# Tuning an antibody Fv against a DUF1488 protein

The target is a bacterial DUF1488 domain-containing protein. Its binding site spans several strands and neighboring loops, where hydrophobic side chains lie among charged and polar ones.

Target sequence: MNQAIIFTDREEWDPIRHGVVCMAQVNGFQIYCCVAAQTLSDRYGSAAEPEQYIALFRQHRWDLEDELEQAILDEAFEDDGWVVI

Starting antibody Fv: VH: QITLKESGPTLVKPTQTLTLTCTFSGFSLRDKPTAVSWIRQPPGKALEWLASIDYFFPGDNNPSLKSRLTVTKDTSKNQVVLTMTNMDPVDTATYYCARANGGAFYGNALDIWGQGTLVTVSS VL: DIQMTQSPSSLSTSVGDRVTITCRASQDISNVLAWYQQKPGKAPKLLIYAADNLESGVASRFSGSGSGTDFTFTISSLQPEDVATYFCQQSYGGTLTFGQGTKLEIK

Backbone model:
């Protein structure tokens, strides 16, 4: 089973989902991913402002993308097709 | 009912900047993984993708035209705007906006198209 | 840049015949390919997405197959209203490229 999963290097804060949004390309399909602010705080220390969550995401990007990749491989999609950790 | 409609000038002089607006209804860029794409078709010729834009990120442009294109959005008005600089007679085409149905399952297929607007570039 | 090459460029055949059109991608695009029908003066209409999925409301005589680089579009029994130009389109990785089109006519 050969599946190419490539993350873009762009991320944005989403106040509605309360998390950091990024995108993966999975065999050419575009999949939106969100890392919840609570997940970032629980793992890496307190943050309160969007730019702080973005900074935590950037600082830990490699590990977070590995988790998102595993969720995609596990087909752990939300009802709307998003992947959320 | 989902609709998209292109609006803007139909006649442009060489070197001028073209601005086209896509106004859509019946969906939001925030609903499901959705984007709006701009496509053009010169008379009697193949379709050419120009640019796409979604809710979260800045737009993506066709690399062969990258320096000439800007795509922006106004999500409160359900509008996407294409700006194309330094127009030339070879840019004469019908310009379409279309909804790209993205996400894990659809591959950004363009499922709903506007009717198109012919833009003629001449002296 | 991913190029899409359609074959044939035009086709003339009879009502009831099976029609086959092919597209070849310049690189592996998985199954991220769509097929469109365009009649003169009209916008394209989506028929097939993700190589082999029939769009809602599209007649069952239309079908698609393939993955990787070689893709096929089929009309099982040509009808008079199927006279049009047909395009394939890839969207692998977020860029979009169209084939040059196949003009389908009735003999």
């Amino acid at each position: 089973m050969n599946q190419a999963i490539i993350f873009t290097d762009r991320e944005e804060w989403d106040p509605i989902r309360h998390g950091v949004v990024c995108m993966a390309q999975v065999n050419g399909f575009q999949i939106y991913c969100c890392v919840a602010a609570q997940t970032l705080s629980d793992r890496y220390g307190s943050a309160a402002e969007p730019e702080q969550y973005i900074a935590l995401f950037r600082q830990h990007r490699w590990d977070l993308e590995d988790e998102l990749e595993q969720a995609i491989l596990d087909e752990a999609f939300e009802d709307d097709g998003w992947v959320v950790i | 009912q989902i609709t998209l409609k292109e609006s803007g000038p139909t006649l442009v002089k060489p070197t001028q900047t073209l601005t086209l607006t896509c106004t859509f209804s019946g969906f939001s860029l925030r609903d499901k993984p959705t984007a709006v794409s701009w496509i053009r078709q010169p008379p009697g010729k193949a379709l050419e993708w120009l640019a796409s834009i979604d809710y979260f990120f800045p737009g993506d442009n066709n690399p062969s035209l990258k320096s000439r294109l800007t795509v922006t959005k106004d999500t409160s008005k359900n509008q996407v705007v294409l700006t194309m600089t330094n127009m030339d007679p070879v840019d004469t085409a019908t310009y379409y906006c279309a909804r790209a149905n993205g996400g894990a399952f659809y591959g950004n297929a363009l499922d709903i198209w506007g009717q198109g607007t012919l833009v003629t570039v001449s002296s | 840049d991913i190029q899409m090459t359609q074959s044939p460029s035009s086709l003339s055949t009879s009502v009831g015949d099976r029609v086959t059109i092919t597209c070849r991608a310049s690189q592996d695009i998985s199954n991220v390919l769509a097929w469109y029908q365009q009649k003169p003066g009209k916008a394209p209409k989506l028929l097939i997405y993700a190589a082999d999925n029939l769009e809602s409301g599209v007649a069952s005589r239309f079908s698609g197959s393939g993955s990787g680089t070689d893709f096929t579009f089929t009309i099982s029994s040509l009808q008079p209203e199927d006279v049009a130009t047909y395009f394939c389109q890839q969207s692998y990785g977020g860029t979009l490229t169209f084939g040059q089109g196949t003009k389908l006519e009735i003999k």

All structures and binding effects here, however plausible, are computed rather than measured. Numbering runs sequentially along each chain. Each mutant is built on and compared with the baseline, the best design so far.

## The CDR-H2 patch and the surrounding loops

What does heavy-chain F57I do in CDR-H2? It is predicted to be damaging. The phenylalanine lies against target R10, E11, E12, V21 and C22, whereas the isoleucine mutant cannot be placed reliably. A smaller, branched side chain probably cannot cover the same surface.

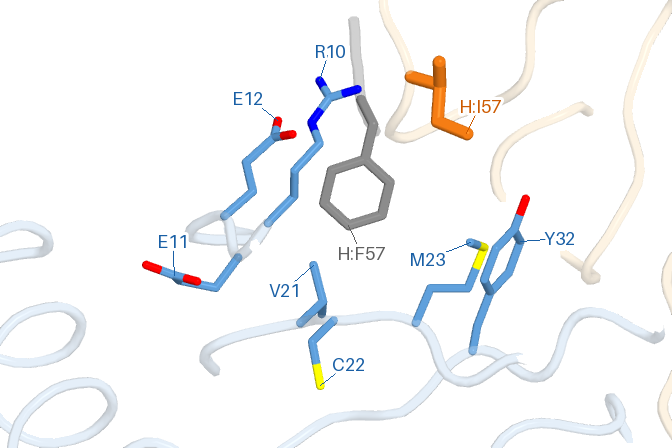
Heavy-chain F57I, with the old side chain in gray, the new in orange, and target residues including R10, E12 and V21 in blue. These views use one predicted model apiece and draw its polar contacts as dashes; the text counts only contacts that most of the models share.

How does light-chain S30A fare in CDR-L1? It is predicted to be tolerated, with no real change, and is not kept. Serine and alanine both just graze target N27, so the hydroxyl seems to add little.

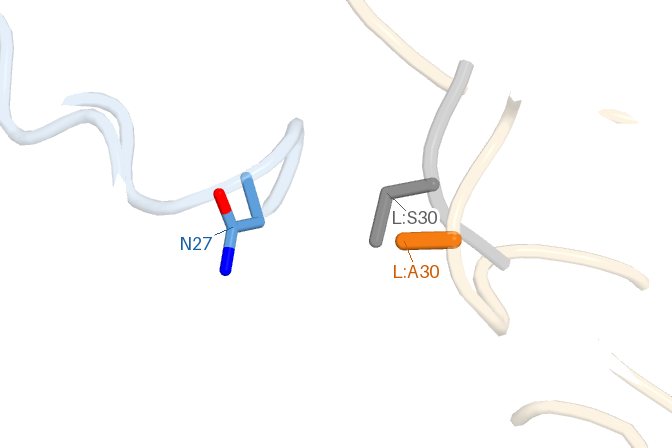
Light-chain S30A beside target N27.

What comes of heavy-chain F57Y + light-chain S91G? The pair is predicted to be severely damaging. Tyrosine adds a hydroxyl to the well-packed heavy-chain ring, while glycine removes a CDR-L3 side chain that brushes target G28. No dependable pose emerges, and either mutation could be responsible.

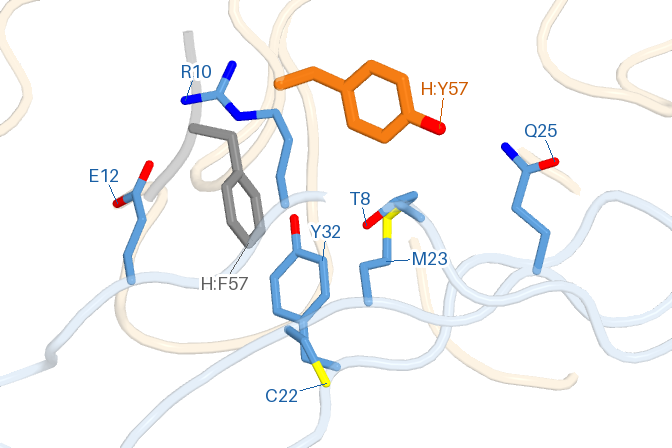
Heavy-chain F57Y among target R10, E12, C22 and M23.

What about heavy-chain D60Y + light-chain V32L? This mutant is predicted to be damaging. In the baseline, the CDR-H2 aspartate only skims target R10, and the CDR-L1 valine rests on target G28 and F29. Both replacements are larger and might crowd the interface, but their contacts are uncertain.

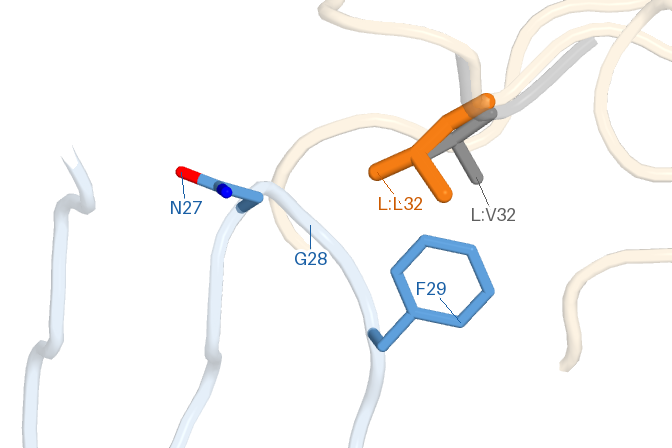
Light-chain V32L, laid onto the baseline pose, with target N27, G28 and F29.

How does heavy-chain R30A + light-chain Y92F compare? It is predicted to be tolerated but brings no gain, so the baseline stands. In CDR-H1, alanine gives up the arginine's salt bridge to target D14 and its packing against target I16. In CDR-L3, phenylalanine covers target N27 and G28 as tyrosine does. The salt bridge may be worth little, as is common for charge pairs exposed to water.

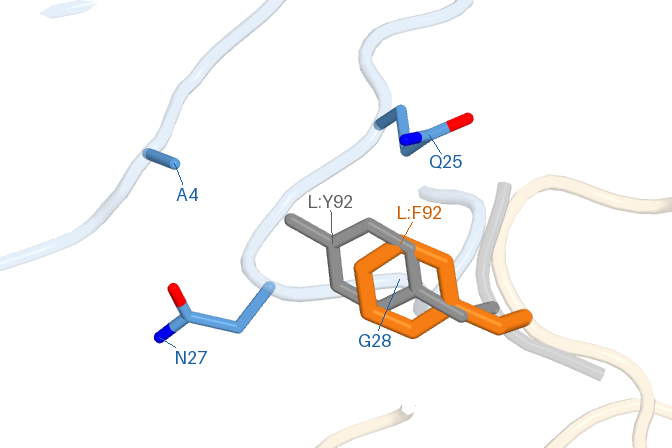
Light-chain Y92F near target Q25, N27 and G28.

What follows from heavy-chain F57L + A104L? Together they are predicted to be damaging. One leucine replaces the CDR-H2 ring, and the other replaces a CDR-H3 alanine in faint contact with target F29 and I31. The resulting pose is uncertain, and this mutant cannot separate the two effects.

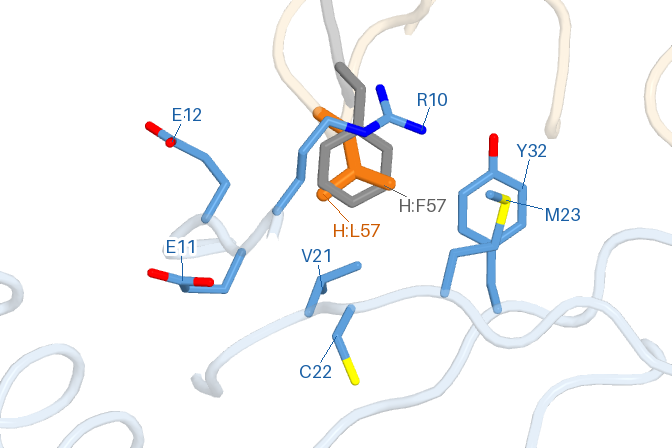
Heavy-chain F57L with target R10, E12, V21 and Y32.

What is the effect of heavy-chain G103I + light-chain V32L? The predicted effect is damaging. The CDR-H3 glycine makes a backbone-to-backbone hydrogen bond with target Q30, and the valine sits against target G28 and F29. The mutant has no reliable placement. Isoleucine might restrict the loop's backbone, or leucine might fit poorly in the valine's space.

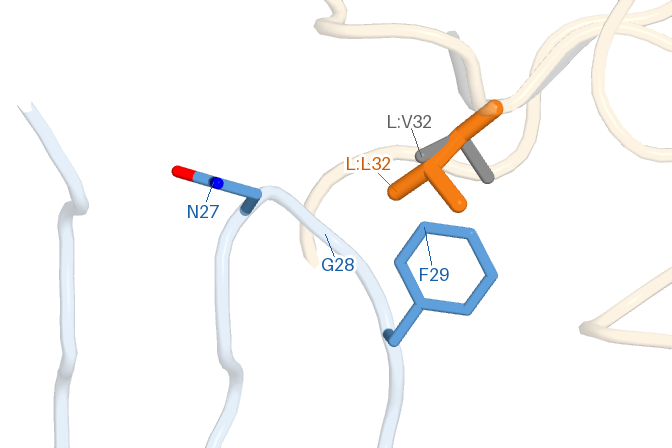
Light-chain V32L superimposed on the baseline pose beside target N27, G28 and F29.

And heavy-chain F57L alone? It is predicted to be damaging. The ring's broad packing gives way to an unsettled pose. Leucine and isoleucine are both hydrophobic, so their results suggest that this patch needs the size and flat shape of phenylalanine as well.

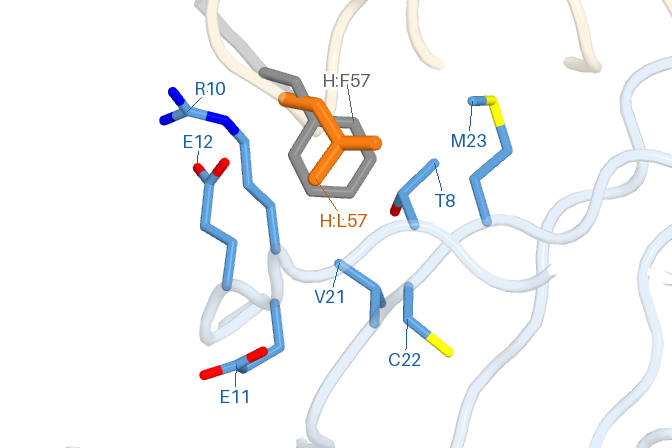
Heavy-chain F57L near target T8, R10, V21 and M23.

## Across the heavy-chain loops

What does heavy-chain R30Y do in CDR-H1? It is predicted to be strongly advantageous and becomes the baseline. Tyrosine trades the salt bridge with target D14 for a hydrogen bond, and lies against both D14 and I16 of the target. A rigid ring with a polar tip may suit this acidic and hydrophobic pair better than a flexible arginine does. Elsewhere, a backbone hydrogen bond forms between light-chain G93 and target G28, while the one between heavy-chain G103 and target Q30 is lost.

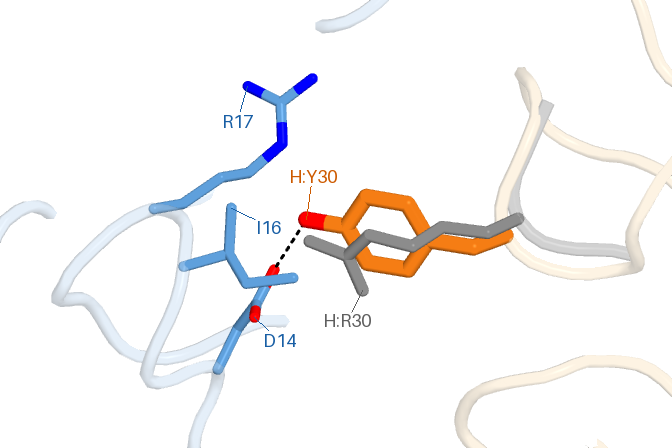
Heavy-chain R30Y with target D14, I16 and R17.

How does heavy-chain F57K fare? Lysine is predicted to be severely damaging. In this baseline the phenylalanine also reaches target Y32, but the mutant yields no trustworthy pose. Although target E11 and E12 are acidic, a positive charge apparently cannot make up for the ring's packing.

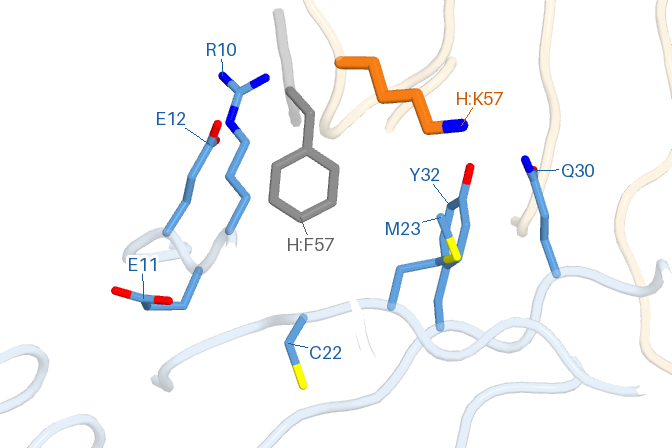
Heavy-chain F57K among target R10, E11, E12 and Y32.

What about heavy-chain Y106R in CDR-H3? This mutation is predicted to be advantageous and is carried forward. Tyrosine and arginine each make only glancing contact with target F29, so the contacts do not explain the gain.

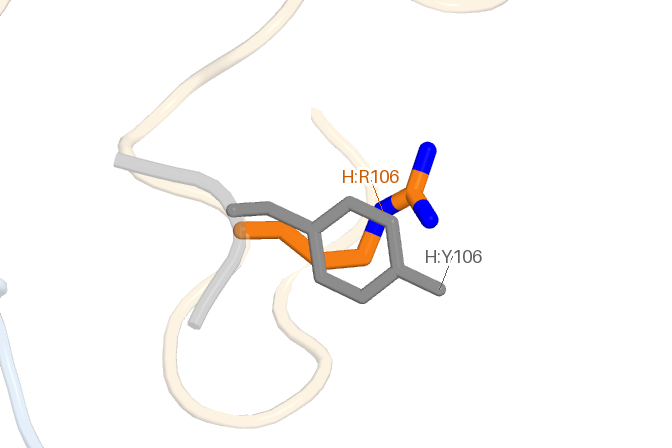
Heavy-chain Y106R, with no target residue close enough to be drawn.

What happens with heavy-chain F57R + D60S? The combination is predicted to be severely damaging. The phenylalanine's patch by now includes target M23. Arginine keeps only that part of it, while also meeting target T8 and hydrogen-bonding to target Q25. Serine loses the salt bridge that the aspartate makes with target R10 in this baseline.

The pose also shifts. Heavy-chain L29 gains a backbone hydrogen bond to target Y32, and heavy-chain Y30 and D31 reach target W82. Meanwhile heavy-chain Y30 leaves target I16, heavy-chain F56 leaves target D14, and heavy-chain D54 loses its hydrogen bond to target Y32. The new contacts seem not to repay those lost.

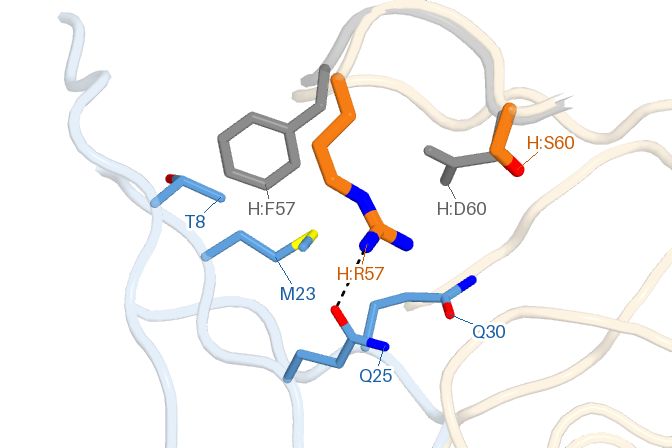
Heavy-chain F57R + D60S, with the old binder laid onto the new pose, near target T8, M23, Q25 and Q30.

## CDR-H3 and the light-chain loops

How does heavy-chain G102V compare? It is predicted to be tolerated, about level with the baseline, and is not adopted. Glycine has no lasting contact with the target, while valine leans on target Y32. An added contact need not improve a design.

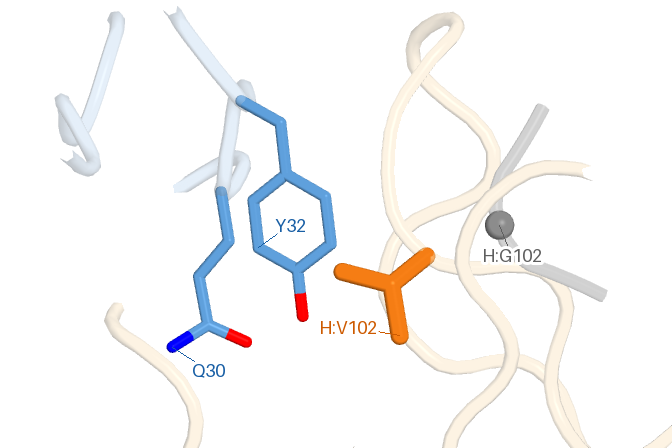
Heavy-chain G102V beside target Q30 and Y32.

What comes of heavy-chain A104L + light-chain N31R? Predicted to be advantageous, the pair joins the baseline. The alanine at this stage rests on target G81, and leucine keeps that contact while extending to target F77. In CDR-L1, asparagine lies against target F29, which arginine only brushes. The added hydrophobic packing is a plausible cause, but neither mutation is tested alone, so the credit stays with the pair.

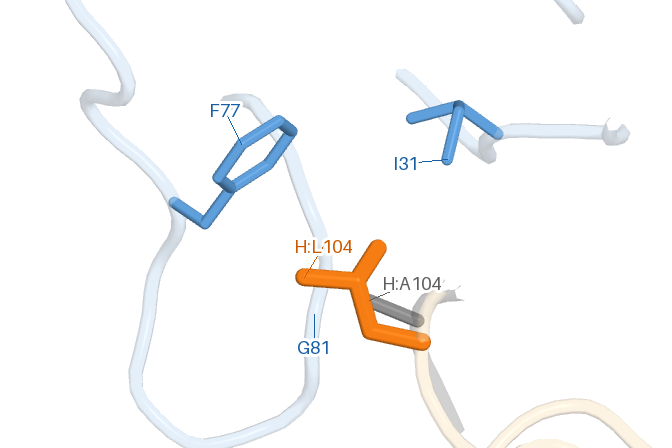
Heavy-chain A104L with target I31, F77 and G81.

What does light-chain V32Y do? It is predicted to be severely damaging. Valine fits against target G28 and F29, whereas the tyrosine mutant cannot be positioned with confidence. Space here is probably tight, which would also fit the results of both mutants carrying light-chain V32L.

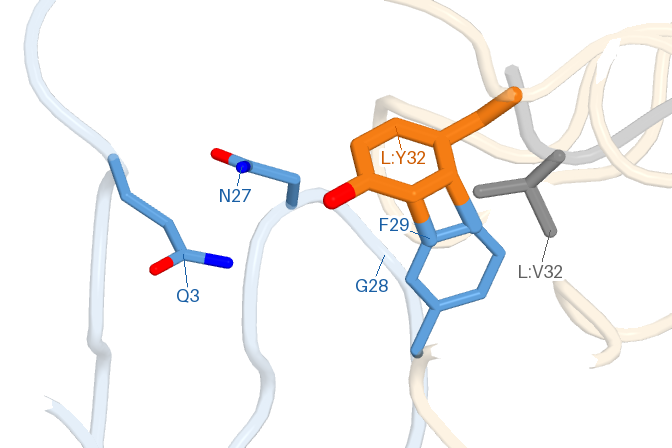
Light-chain V32Y near target N27, G28 and F29.

What is the effect of heavy-chain G107W + light-chain Y92L? These mutations are predicted to be severely damaging together. The glycine hardly meets target F29, while tryptophan presses against target Q30 and Y32. Leucine keeps the tyrosine's contact with target G28 but loses target N27. Light-chain S30 also loses its packing against target N27, and light-chain G93 its backbone hydrogen bond to target G28. A looser hold on this target loop may explain the result, though either mutation could cause it.

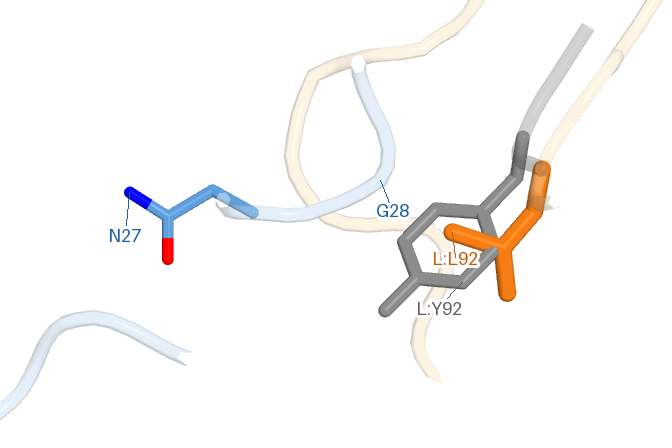
Light-chain Y92L beside target N27 and G28.

## The whole interface

The best design carries heavy-chain R30Y + A104L + Y106R and light-chain N31R. Relative to the start, this set is predicted to be strongly advantageous, and its interface is modelled with confidence.

Final antibody Fv: VH: QITLKESGPTLVKPTQTLTLTCTFSGFSLYDKPTAVSWIRQPPGKALEWLASIDYFFPGDNNPSLKSRLTVTKDTSKNQVVLTMTNMDPVDTATYYCARANGGLFRGNALDIWGQGTLVTVSS VL: DIQMTQSPSSLSTSVGDRVTITCRASQDISRVLAWYQQKPGKAPKLLIYAADNLESGVASRFSGSGSGTDFTFTISSLQPEDVATYFCQQSYGGTLTFGQGTKLEIK

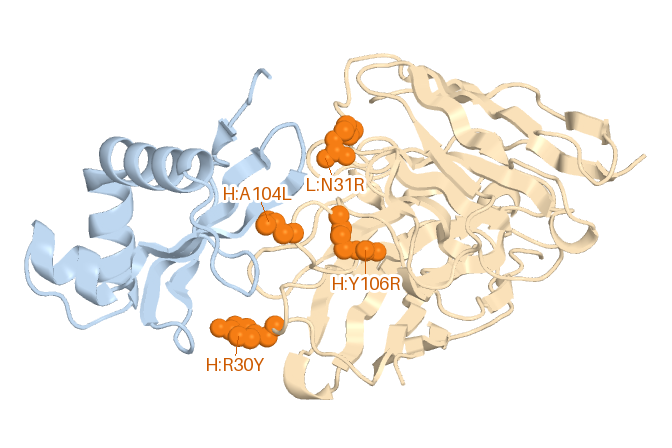
The final complex, with the target in pale blue, the binder in pale orange and the side chains that differ from the start as orange spheres.

What does this target want from a binder? The predictions favor an aromatic core in CDR-H2. Heavy-chain F57 spreads over target R10 to E12, V21 to M23 and Y32, beside heavy-chain F56 on target D14, V21, Y32 and W82. Acidic heavy-chain D54 and D60 flank these rings, pairing with target Y32 and R10 respectively. At heavy-chain position 30, tyrosine is favored, offering both a hydrogen bond and a packing surface.

In CDR-H3, hydrophobic heavy-chain L104 and F105 meet the surface around target F77, though the leucine's predicted benefit is seen only alongside light-chain R31. Arginine is favored at heavy-chain position 106 for no evident structural reason. The target loop from N27 to F29 is held by compact light-chain V32, an aromatic ring at light-chain position 92 and the backbone of light-chain G93.

The predictions argue against replacing heavy-chain F57 with aliphatic or positively charged side chains, against enlarging light-chain V32, and against gaining new contacts at the cost of the light chain's hold on that loop.